# A minibinder against a Streptomyces arabinose-binding domain

A phenylalanine on a surface loop of the target lies at the centre of the site considered here, within reach of both the first and third helices of a 72-residue minibinder. The target is an alpha-L-arabinofuranosidase B arabinose-binding domain-containing protein from Streptomyces, and the sequence shown may be a single domain of it. All structures and effects on binding come from computation rather than measurement.

Target sequence: MSGASSFPQDVISPRGLQCDRRREDMTRIQTFNMDQKFFVRHHNFEGEINELDFPGPIGDFDWLVHFLRVDQGSRLLAFEAKHPSGFFLRHKNFRIVLEPPDGTELFKQDHAFREVAPLAGDPRDGWHSYQAFQDKFKTRFLAHENLHLFLRDKSESGIAAGDASFRLIET

Starting binder sequence: SDGWLNDPELRKIVYAAIELYREFKRNGGKLPPLSPEEREEARKGLERILSSEKVTSPYLREMARRLLAAMQ

The two are predicted to dock like this:
């Protein structure tokens, strides 16, 4: 194995961390269930959840949250990875993946999520659910299943409301 | 930031590589079946990623190296 097997963090840390944005801009995305110990990360250009001590670059759990606009009375948000910068969470064939903008309207719609009342948990404690922007996906939310992230329909068999509830933690 | 985002040809190459890489990882580190033409096109794209001064992301460069190693 060529030494760089699973994590480029030891290559990227000097420059990315020297930008003066980390403390004011970075967010972790906590899951409601699973003892609230799991957080959203990217791995192999896909969205996953893991505990913060999961092996690999800790920076893969860090997100820059972009406020796009108010939509239908809710914040419309996008989630950019700290590293690699310029990559966003988006849904694609109902999976959540990490991709850069391709200049298309489809990407613009797929990477935008509406922050709405949580399917589980108290919004006064910061819990929310993240609905797909597109009207045709209005019943679909960011949700975890088997440690991967998907755009799941809330009416699907086997989905729990807690799987689709998250809290943004400023770091 | 990486200059490839402003280069339509290189963006297409990077997108294709990421798609291939996700499939490769989902298959336990094995390439999907590729025709000889598909394999050669992928190899050229990956080498373009590694040779371009516009692709500096360690994540993208490591991805390209792993895929090339799998192609021999």
């Amino acid at each position: 194995m060529s030494g760089a097997s699973s994590f480029p963090q030891d290559v990227i840390s000097p420059r990315g961390l020297q930008c003066d944005r980390r403390r004011e801009d970075m967010t972790r995305i906590q899951t409601f269930n699973m003892d609230q110990k799991f957080f959203v990360r990217h791995h192999n250009f896909e969205g996953e959840i893991n505990e913060l001590d999961f092996p690999g670059p800790i920076g893969d759990f860090d997100w820059l949250v972009h406020f796009l606009r108010v939509d239908q009375g809710s914040r419309l948000l996008a989630f950019e990875a700290k590293h690699p910068s310029g990559f966003f969470l988006r849904h694609k064939n109902f999976r959540i993946v990490l991709e850069p903008p391709d200049g298309t309207e489809l990407f613009k719609q797929d990477h935008a999520f509406r922050e709405v009342a949580p399917l589980a948990g108290d919004p006064r404690d910061g819990w929310h659910s993240y609905q797909a922007f597109q009207d045709k996906f209005k019943t679909r939310f960011l949700a975890h299943e088997n440690l991967h992230l998907f755009l799941r329909d809330k009416s699907e068999s086997g989905i729990a409301a807690g799987d689709a509830s998250f809290r943004l933690i400023e770091t | 930031s990486d200059g490839w985002l402003n280069d339509p040809e290189l963006r297409k190459i990077v997108y294709a590589a990421i798609e291939l890489y996700r499939e490769f990882k989902r298959n336990g580190g094995k390439l999907p079946p590729l025709s000889p033409e598909e394999r050669e096109e992928a190899r050229k794209g990956l080498e373009r990623i590694l040779s371009s001064e516009k692709v500096t992301s360690p994540y993208l460069r490591e991805m390209a190296r792993r895929l090339l190693a799998a192609m021999q």

That central residue is target Phe45. The surrounding target surface includes Phe87 and Pro100 on other loops, and strands bearing the charged Glu46, Lys92, Arg95 and Glu99. Each trial makes one mutation in the parent, meaning the best binder design so far, and is judged against it.

## Helix 1 along the target's loops and strands

In trial 1, Arg11Val moves predicted binding upward. On helix 1 of the binder, the arginine only grazes target Pro101 and Asp102, and the valine does the same. These contacts do not explain the gain, though they suggest that the positive charge does little for binding despite the nearby aspartate. Val11 is carried forward.

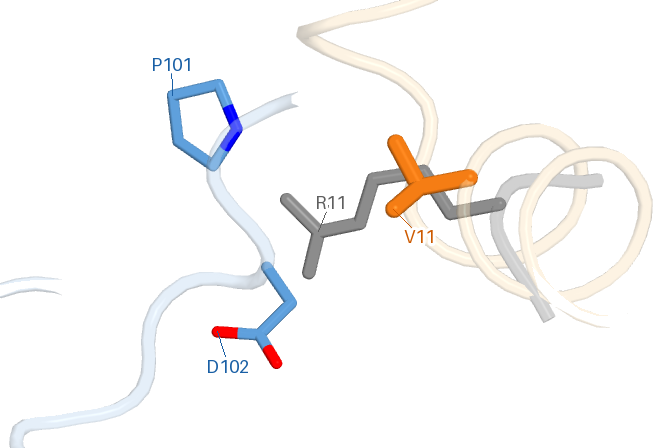
Arg11Val beside target Pro101 and Asp102, with the old side chain in gray, the new one in orange and target residues in blue. These views use one predicted model apiece and draw its polar contacts as dashes; the description keeps to bonds found in a majority of the models.

Predicted binding strength for Arg22Leu, in trial 2, is far lower than for the parent. Binder Arg22 extends from helix 1 to hydrogen-bond with the backbone of target Phe45 and Leu98. It also lies against target Glu46, Val97 and Glu99, forming a salt bridge with the last despite the like charge of target Lys92 nearby. The leucine variant cannot be placed reliably on the target, plausibly because a short hydrocarbon side chain supplies none of these polar interactions. Arg22 stays.

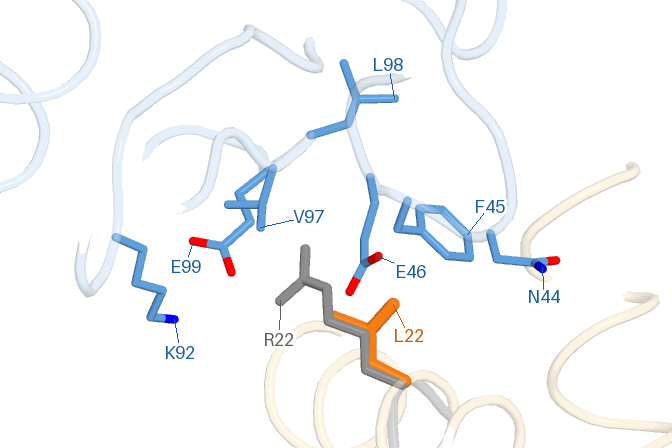
Arg22Leu laid onto the parent's pose, with target Asn44, Phe45, Glu46, Lys92, Val97, Leu98 and Glu99.

Trial 3 gives reason to expect that Tyr15Ile makes binding stronger. The tyrosine, on helix 1, spreads across target Glu99, Pro100 and Asp102 and hydrogen-bonds to the Pro100 backbone. Isoleucine keeps only the packing against Pro100, while binder Arg26 gains contact with target Arg95. A compact nonpolar group may sit more comfortably on the proline ring, enough to outweigh the lost hydrogen bond. Ile15 joins the parent.

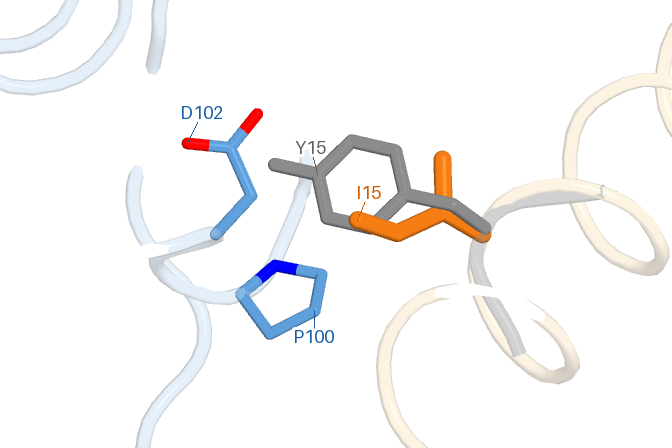
Tyr15Ile with target Pro100 and Asp102, the old binder laid onto the new pose.

## The amino-terminal loop and the nonpolar face

The Asp2Pro variant of trial 4 is predicted to preserve affinity. In the binder's amino-terminal loop, aspartate hydrogen-bonds to target Ser85, whereas proline simply rests against it. A hydrogen bond at the edge of an interface competes with water and is often worth little, which may be why the exchange is about even. The parent keeps Asp2.

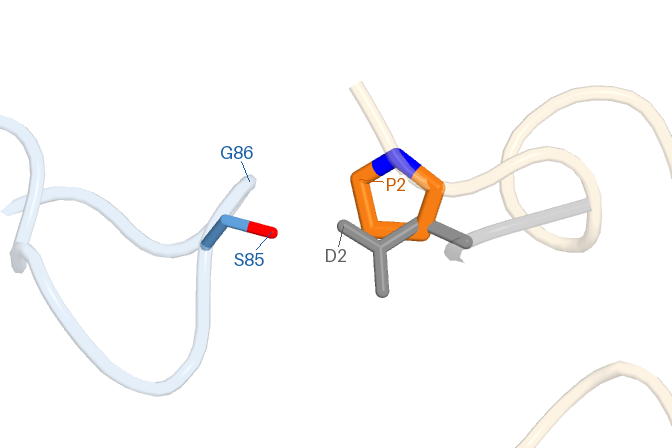
Asp2Pro next to target Ser85 and Gly86.

Weaker binding is computed for Met63Leu in trial 5. Both side chains reach from helix 3 to target Phe45, so no lost partner accounts for the decline. One possibility is that flexible, unbranched methionine follows the aromatic ring more closely than forked leucine can. Met63 is retained.

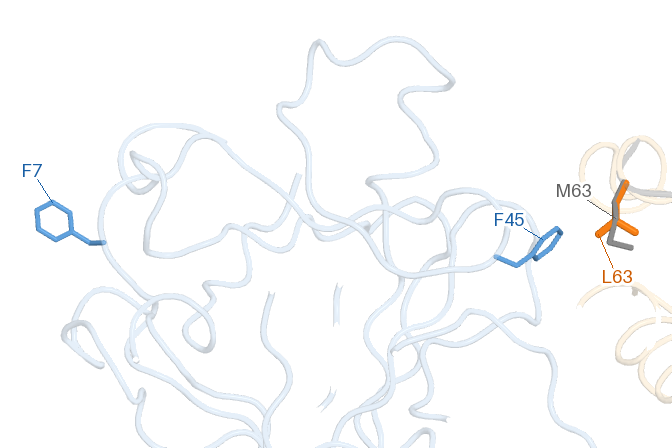
Met63Leu with target Phe7 and Phe45.

With Ile15Phe, trial 6 sends predicted binding sharply downward. Where isoleucine meets only target Pro100, phenylalanine also reaches target Glu99 and Asp102. The binder shifts its pose, and its Leu5 comes against target Pro100. Both aromatic residues seen at position 15 fare worse than isoleucine, which suggests that a ring is too bulky for the helix to seat well, however much of the target it touches. Ile15 remains.

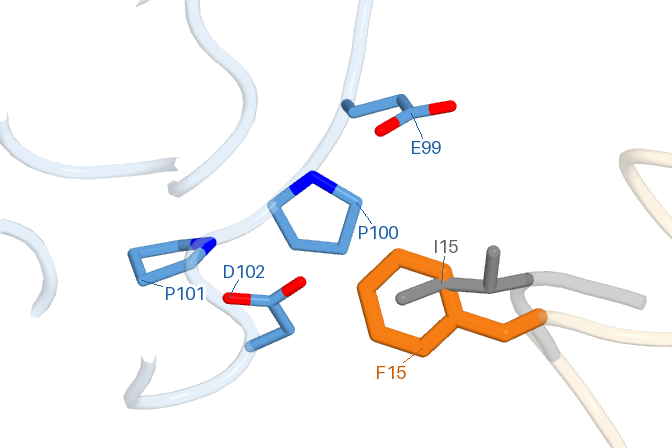
Ile15Phe against target Glu99, Pro100, Pro101 and Asp102.

Trp4Phe, in trial 7, is expected to strengthen binding. From the amino-terminal loop, either ring lies against target Phe87 and Pro100. The new contacts arise elsewhere, as binder Ile15 reaches target Asp102 and binder Tyr59 reaches target Phe45. The smaller ring may cover the same nonpolar patch while letting both helices settle closer. Phe4 is carried forward with Val11 and Ile15.

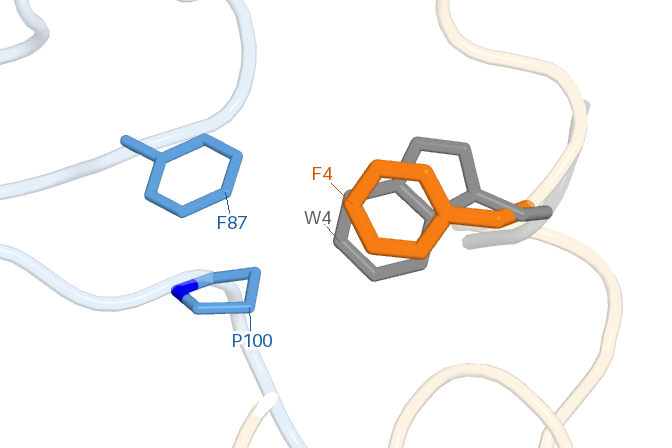
Trp4Phe against target Phe87 and Pro100.

## Helix 1 at the charged strands and the central phenylalanine

Trial 8 marks Glu19Leu as strongly affinity-lowering in the prediction. The glutamate, on helix 1, forms a salt bridge with target Lys92 while lying near the like-charged target Glu99. Leucine scarcely reaches either. Hydrogen bonds appear from the backbone of binder Ser1 to target Ser85 and from binder Tyr21 to target Asn44, but they do not compensate. Attraction to the lysine apparently outweighs any repulsion between the acids, and Glu19 stays.

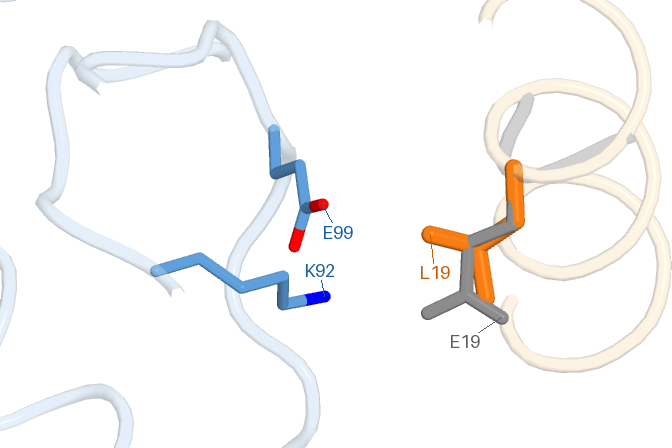
Glu19Leu near target Lys92 and Glu99.

For Ile18Leu, in trial 9, the computed result is much weaker binding. Binder Ile18, on helix 1, contacts both target Phe45 and Phe87, whereas the leucine variant yields no dependable bound arrangement. Because the two side chains are isomers, the likely cause is shape: moving the branch one carbon outward may spoil the fit against the rings. The parent keeps Ile18.

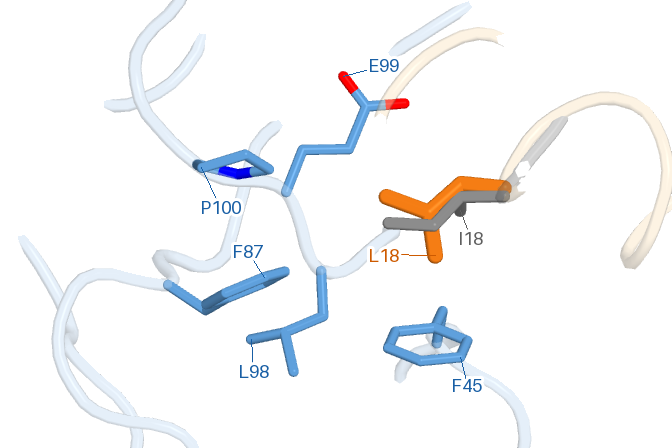
Ile18Leu laid onto the parent's pose, with target Phe45, Phe87, Leu98, Glu99 and Pro100.

In trial 10, Arg26His moves predicted binding in no clear direction. The arginine, late in helix 1, forms a salt bridge with target Glu46 but also leans on the positively charged target Arg95. Histidine hydrogen-bonds to Glu46 and loses the Arg95 contact. An attraction and a repulsion may be given up together, leaving little net change. Arg26 is retained.

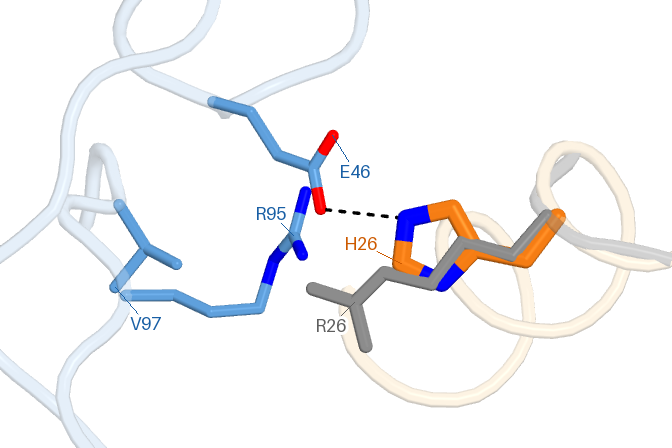
Arg26His with target Glu46, Arg95 and Val97.

Modelled binding strength for Arg22Asn, in trial 11, falls far below the parent's. Asparagine makes no lasting contact with the target, so the hydrogen bonds to the backbone of target Phe45 and Leu98 disappear, along with the salt bridge to target Glu99 and the surrounding packing. Binder Lys25 also loses touch with target Asn44. Polarity alone seems insufficient here, probably because the amide is too short to reach the arginine's partners. The mutation is not kept.

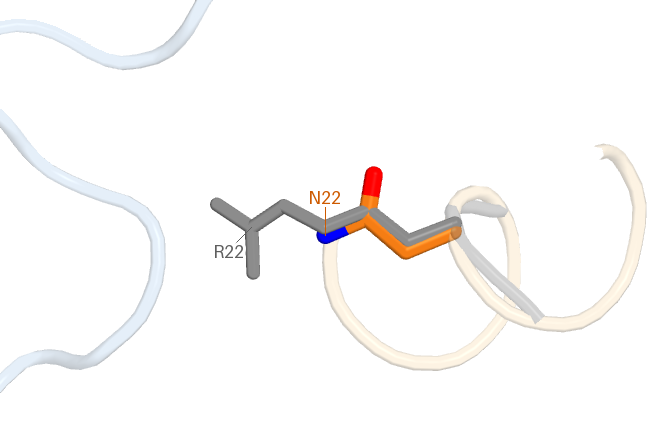
Arg22Asn with the old binder laid onto the new pose and no target residue close enough to be drawn.

There is reason to expect that Arg22Met, in trial 12, makes binding weaker. Methionine lies along target Phe45, Glu46 and Val97, and binder Tyr21 gains a hydrogen bond to target Asn44, but the arginine's own hydrogen bonds and salt bridge are gone. The loss is milder than with leucine or asparagine. Together, these variants suggest that a long, unbranched chain supplies part of arginine's contribution and its charged tip supplies the rest. Arg22 again stays.

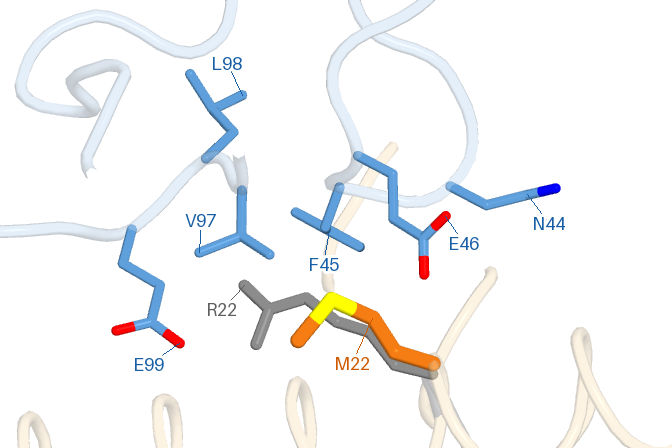
Arg22Met among target Asn44, Phe45, Glu46, Val97, Leu98 and Glu99.

The prediction for trial 13 classes Tyr21Phe as affinity-preserving. Either ring on helix 1 rests against target Asn44 and Phe45, and in the variant binder Ser1 also touches target Ser85. The tyrosine's hydrogen bond to target Asn44, present in the starting design, is already absent from the parent, so removing the hydroxyl probably costs little. Tyr21 remains.

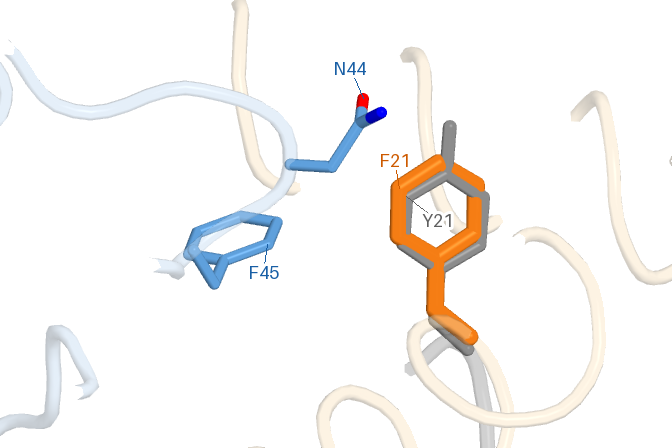
Tyr21Phe against target Asn44 and Phe45.

Essentially unaltered binding is computed for Glu19Asp in trial 14. Although shorter by a methylene group, aspartate keeps both the salt bridge with target Lys92 and the proximity to target Glu99. Set beside the leucine variant, this implies that negative charge matters more than exact length at this position. The parent keeps Glu19.

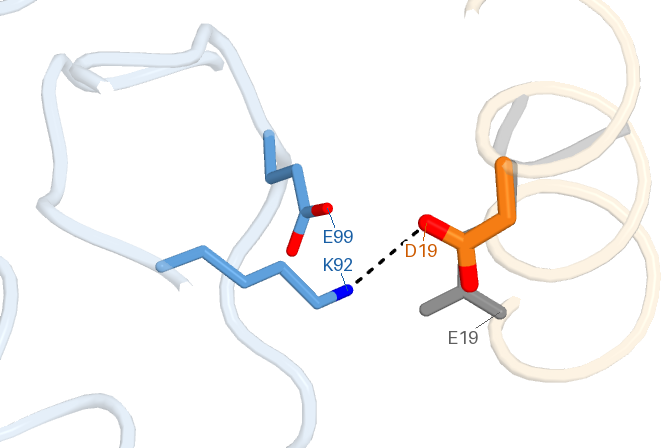
Glu19Asp near target Lys92 and Glu99.

## Helix 3 and the loop before it

Ser57Asp, in trial 15, shifts predicted binding neither clearly up nor down. In the loop leading into helix 3, serine just brushes target Pro84, and aspartate meets it more fully. Meanwhile binder Ile15 loses target Asp102, and binder Tyr59 loses target Phe45. These changes may offset each other, and a proline offers the new charge no partner. Ser57 is retained.

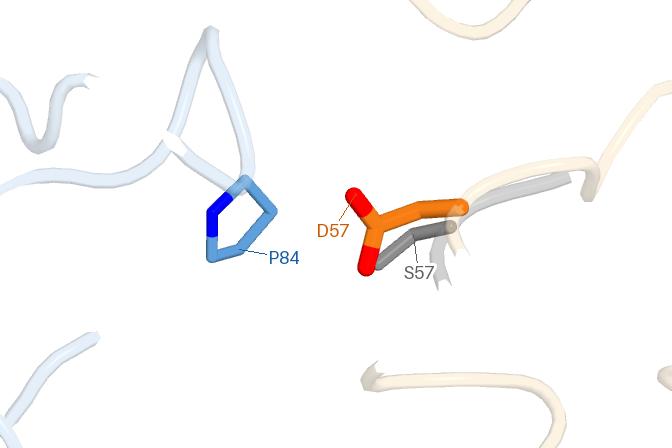
Ser57Asp beside target Pro84.

Predicted binding strength for Tyr59Ile, in trial 16, is much lower than for the parent. From helix 3, the tyrosine nestles among target His42, Phe45, Asp60, His83 and Pro84 and hydrogen-bonds to Asp60. Isoleucine retains only the Phe45 contact. Farther away, binder Ile15 parts from target Asp102, and binder Arg26 no longer rests on target Arg95. This pocket appears to suit a long aromatic side chain with a polar tip, although the trial does not separate the ring's contribution from the hydroxyl's. Tyr59 stays.

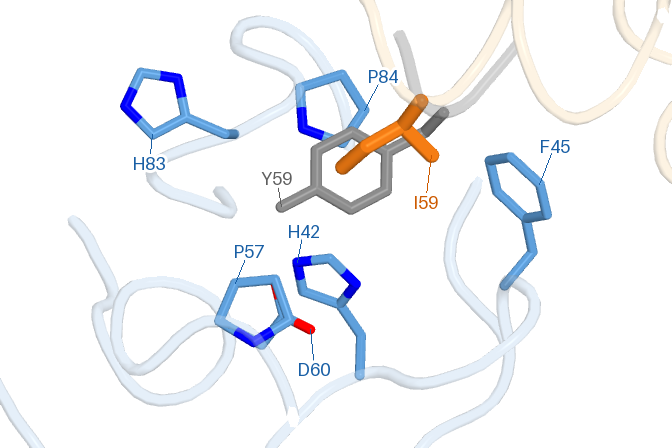
Tyr59Ile among target His42, Phe45, Pro57, Asp60, His83 and Pro84.

## The interface as a whole

The best design is the one reached in trial 7, carrying Trp4Phe, Arg11Val and Tyr15Ile. It is predicted to bind far better than the starting design, and its interface is modelled with confidence.

Final binder sequence: SDGFLNDPELVKIVIAAIELYREFKRNGGKLPPLSPEEREEARKGLERILSSEKVTSPYLREMARRLLAAMQ

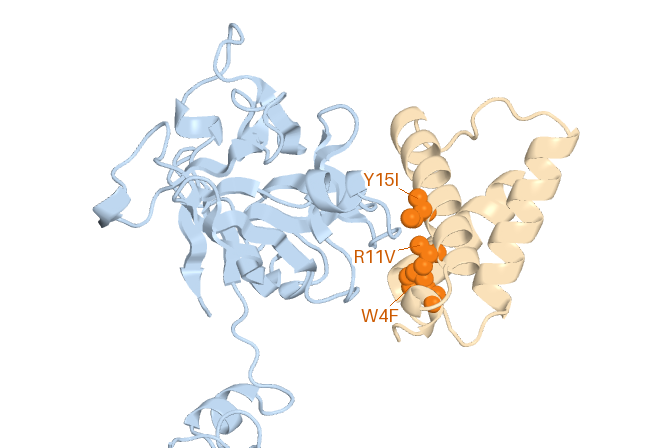
The whole final complex, with the target in pale blue, the binder in pale orange and the side chains from Trp4Phe, Arg11Val and Tyr15Ile as orange spheres.

The predictions favor a binder that fits closely around target Phe45 and Phe87 and secures that fit with specific polar contacts. On the binder, Ile18 and Met63 supply the nonpolar shape, Arg22 reaches the target backbone and Glu99, an acid at position 19 pairs with target Lys92, and Tyr59 fills the pocket at target Asp60. Binder Leu60 also touches both phenylalanines, but its contribution is untested. Near the target's Pro100 loop, smaller nonpolar side chains are favored over the starting ones, namely phenylalanine at binder position 4, valine at 11 and isoleucine at 15. Positions 2, 21, 26 and 57 each tolerate the one replacement tried.

The predictions argue against an aromatic ring at binder position 15, against replacing Arg22 with a shorter uncharged residue, and against trading the acid at 19 or the tyrosine at 59 for an aliphatic side chain. They also disfavor leucine in place of Ile18 or Met63, where this target appears to need a particular shape as well as a nonpolar surface.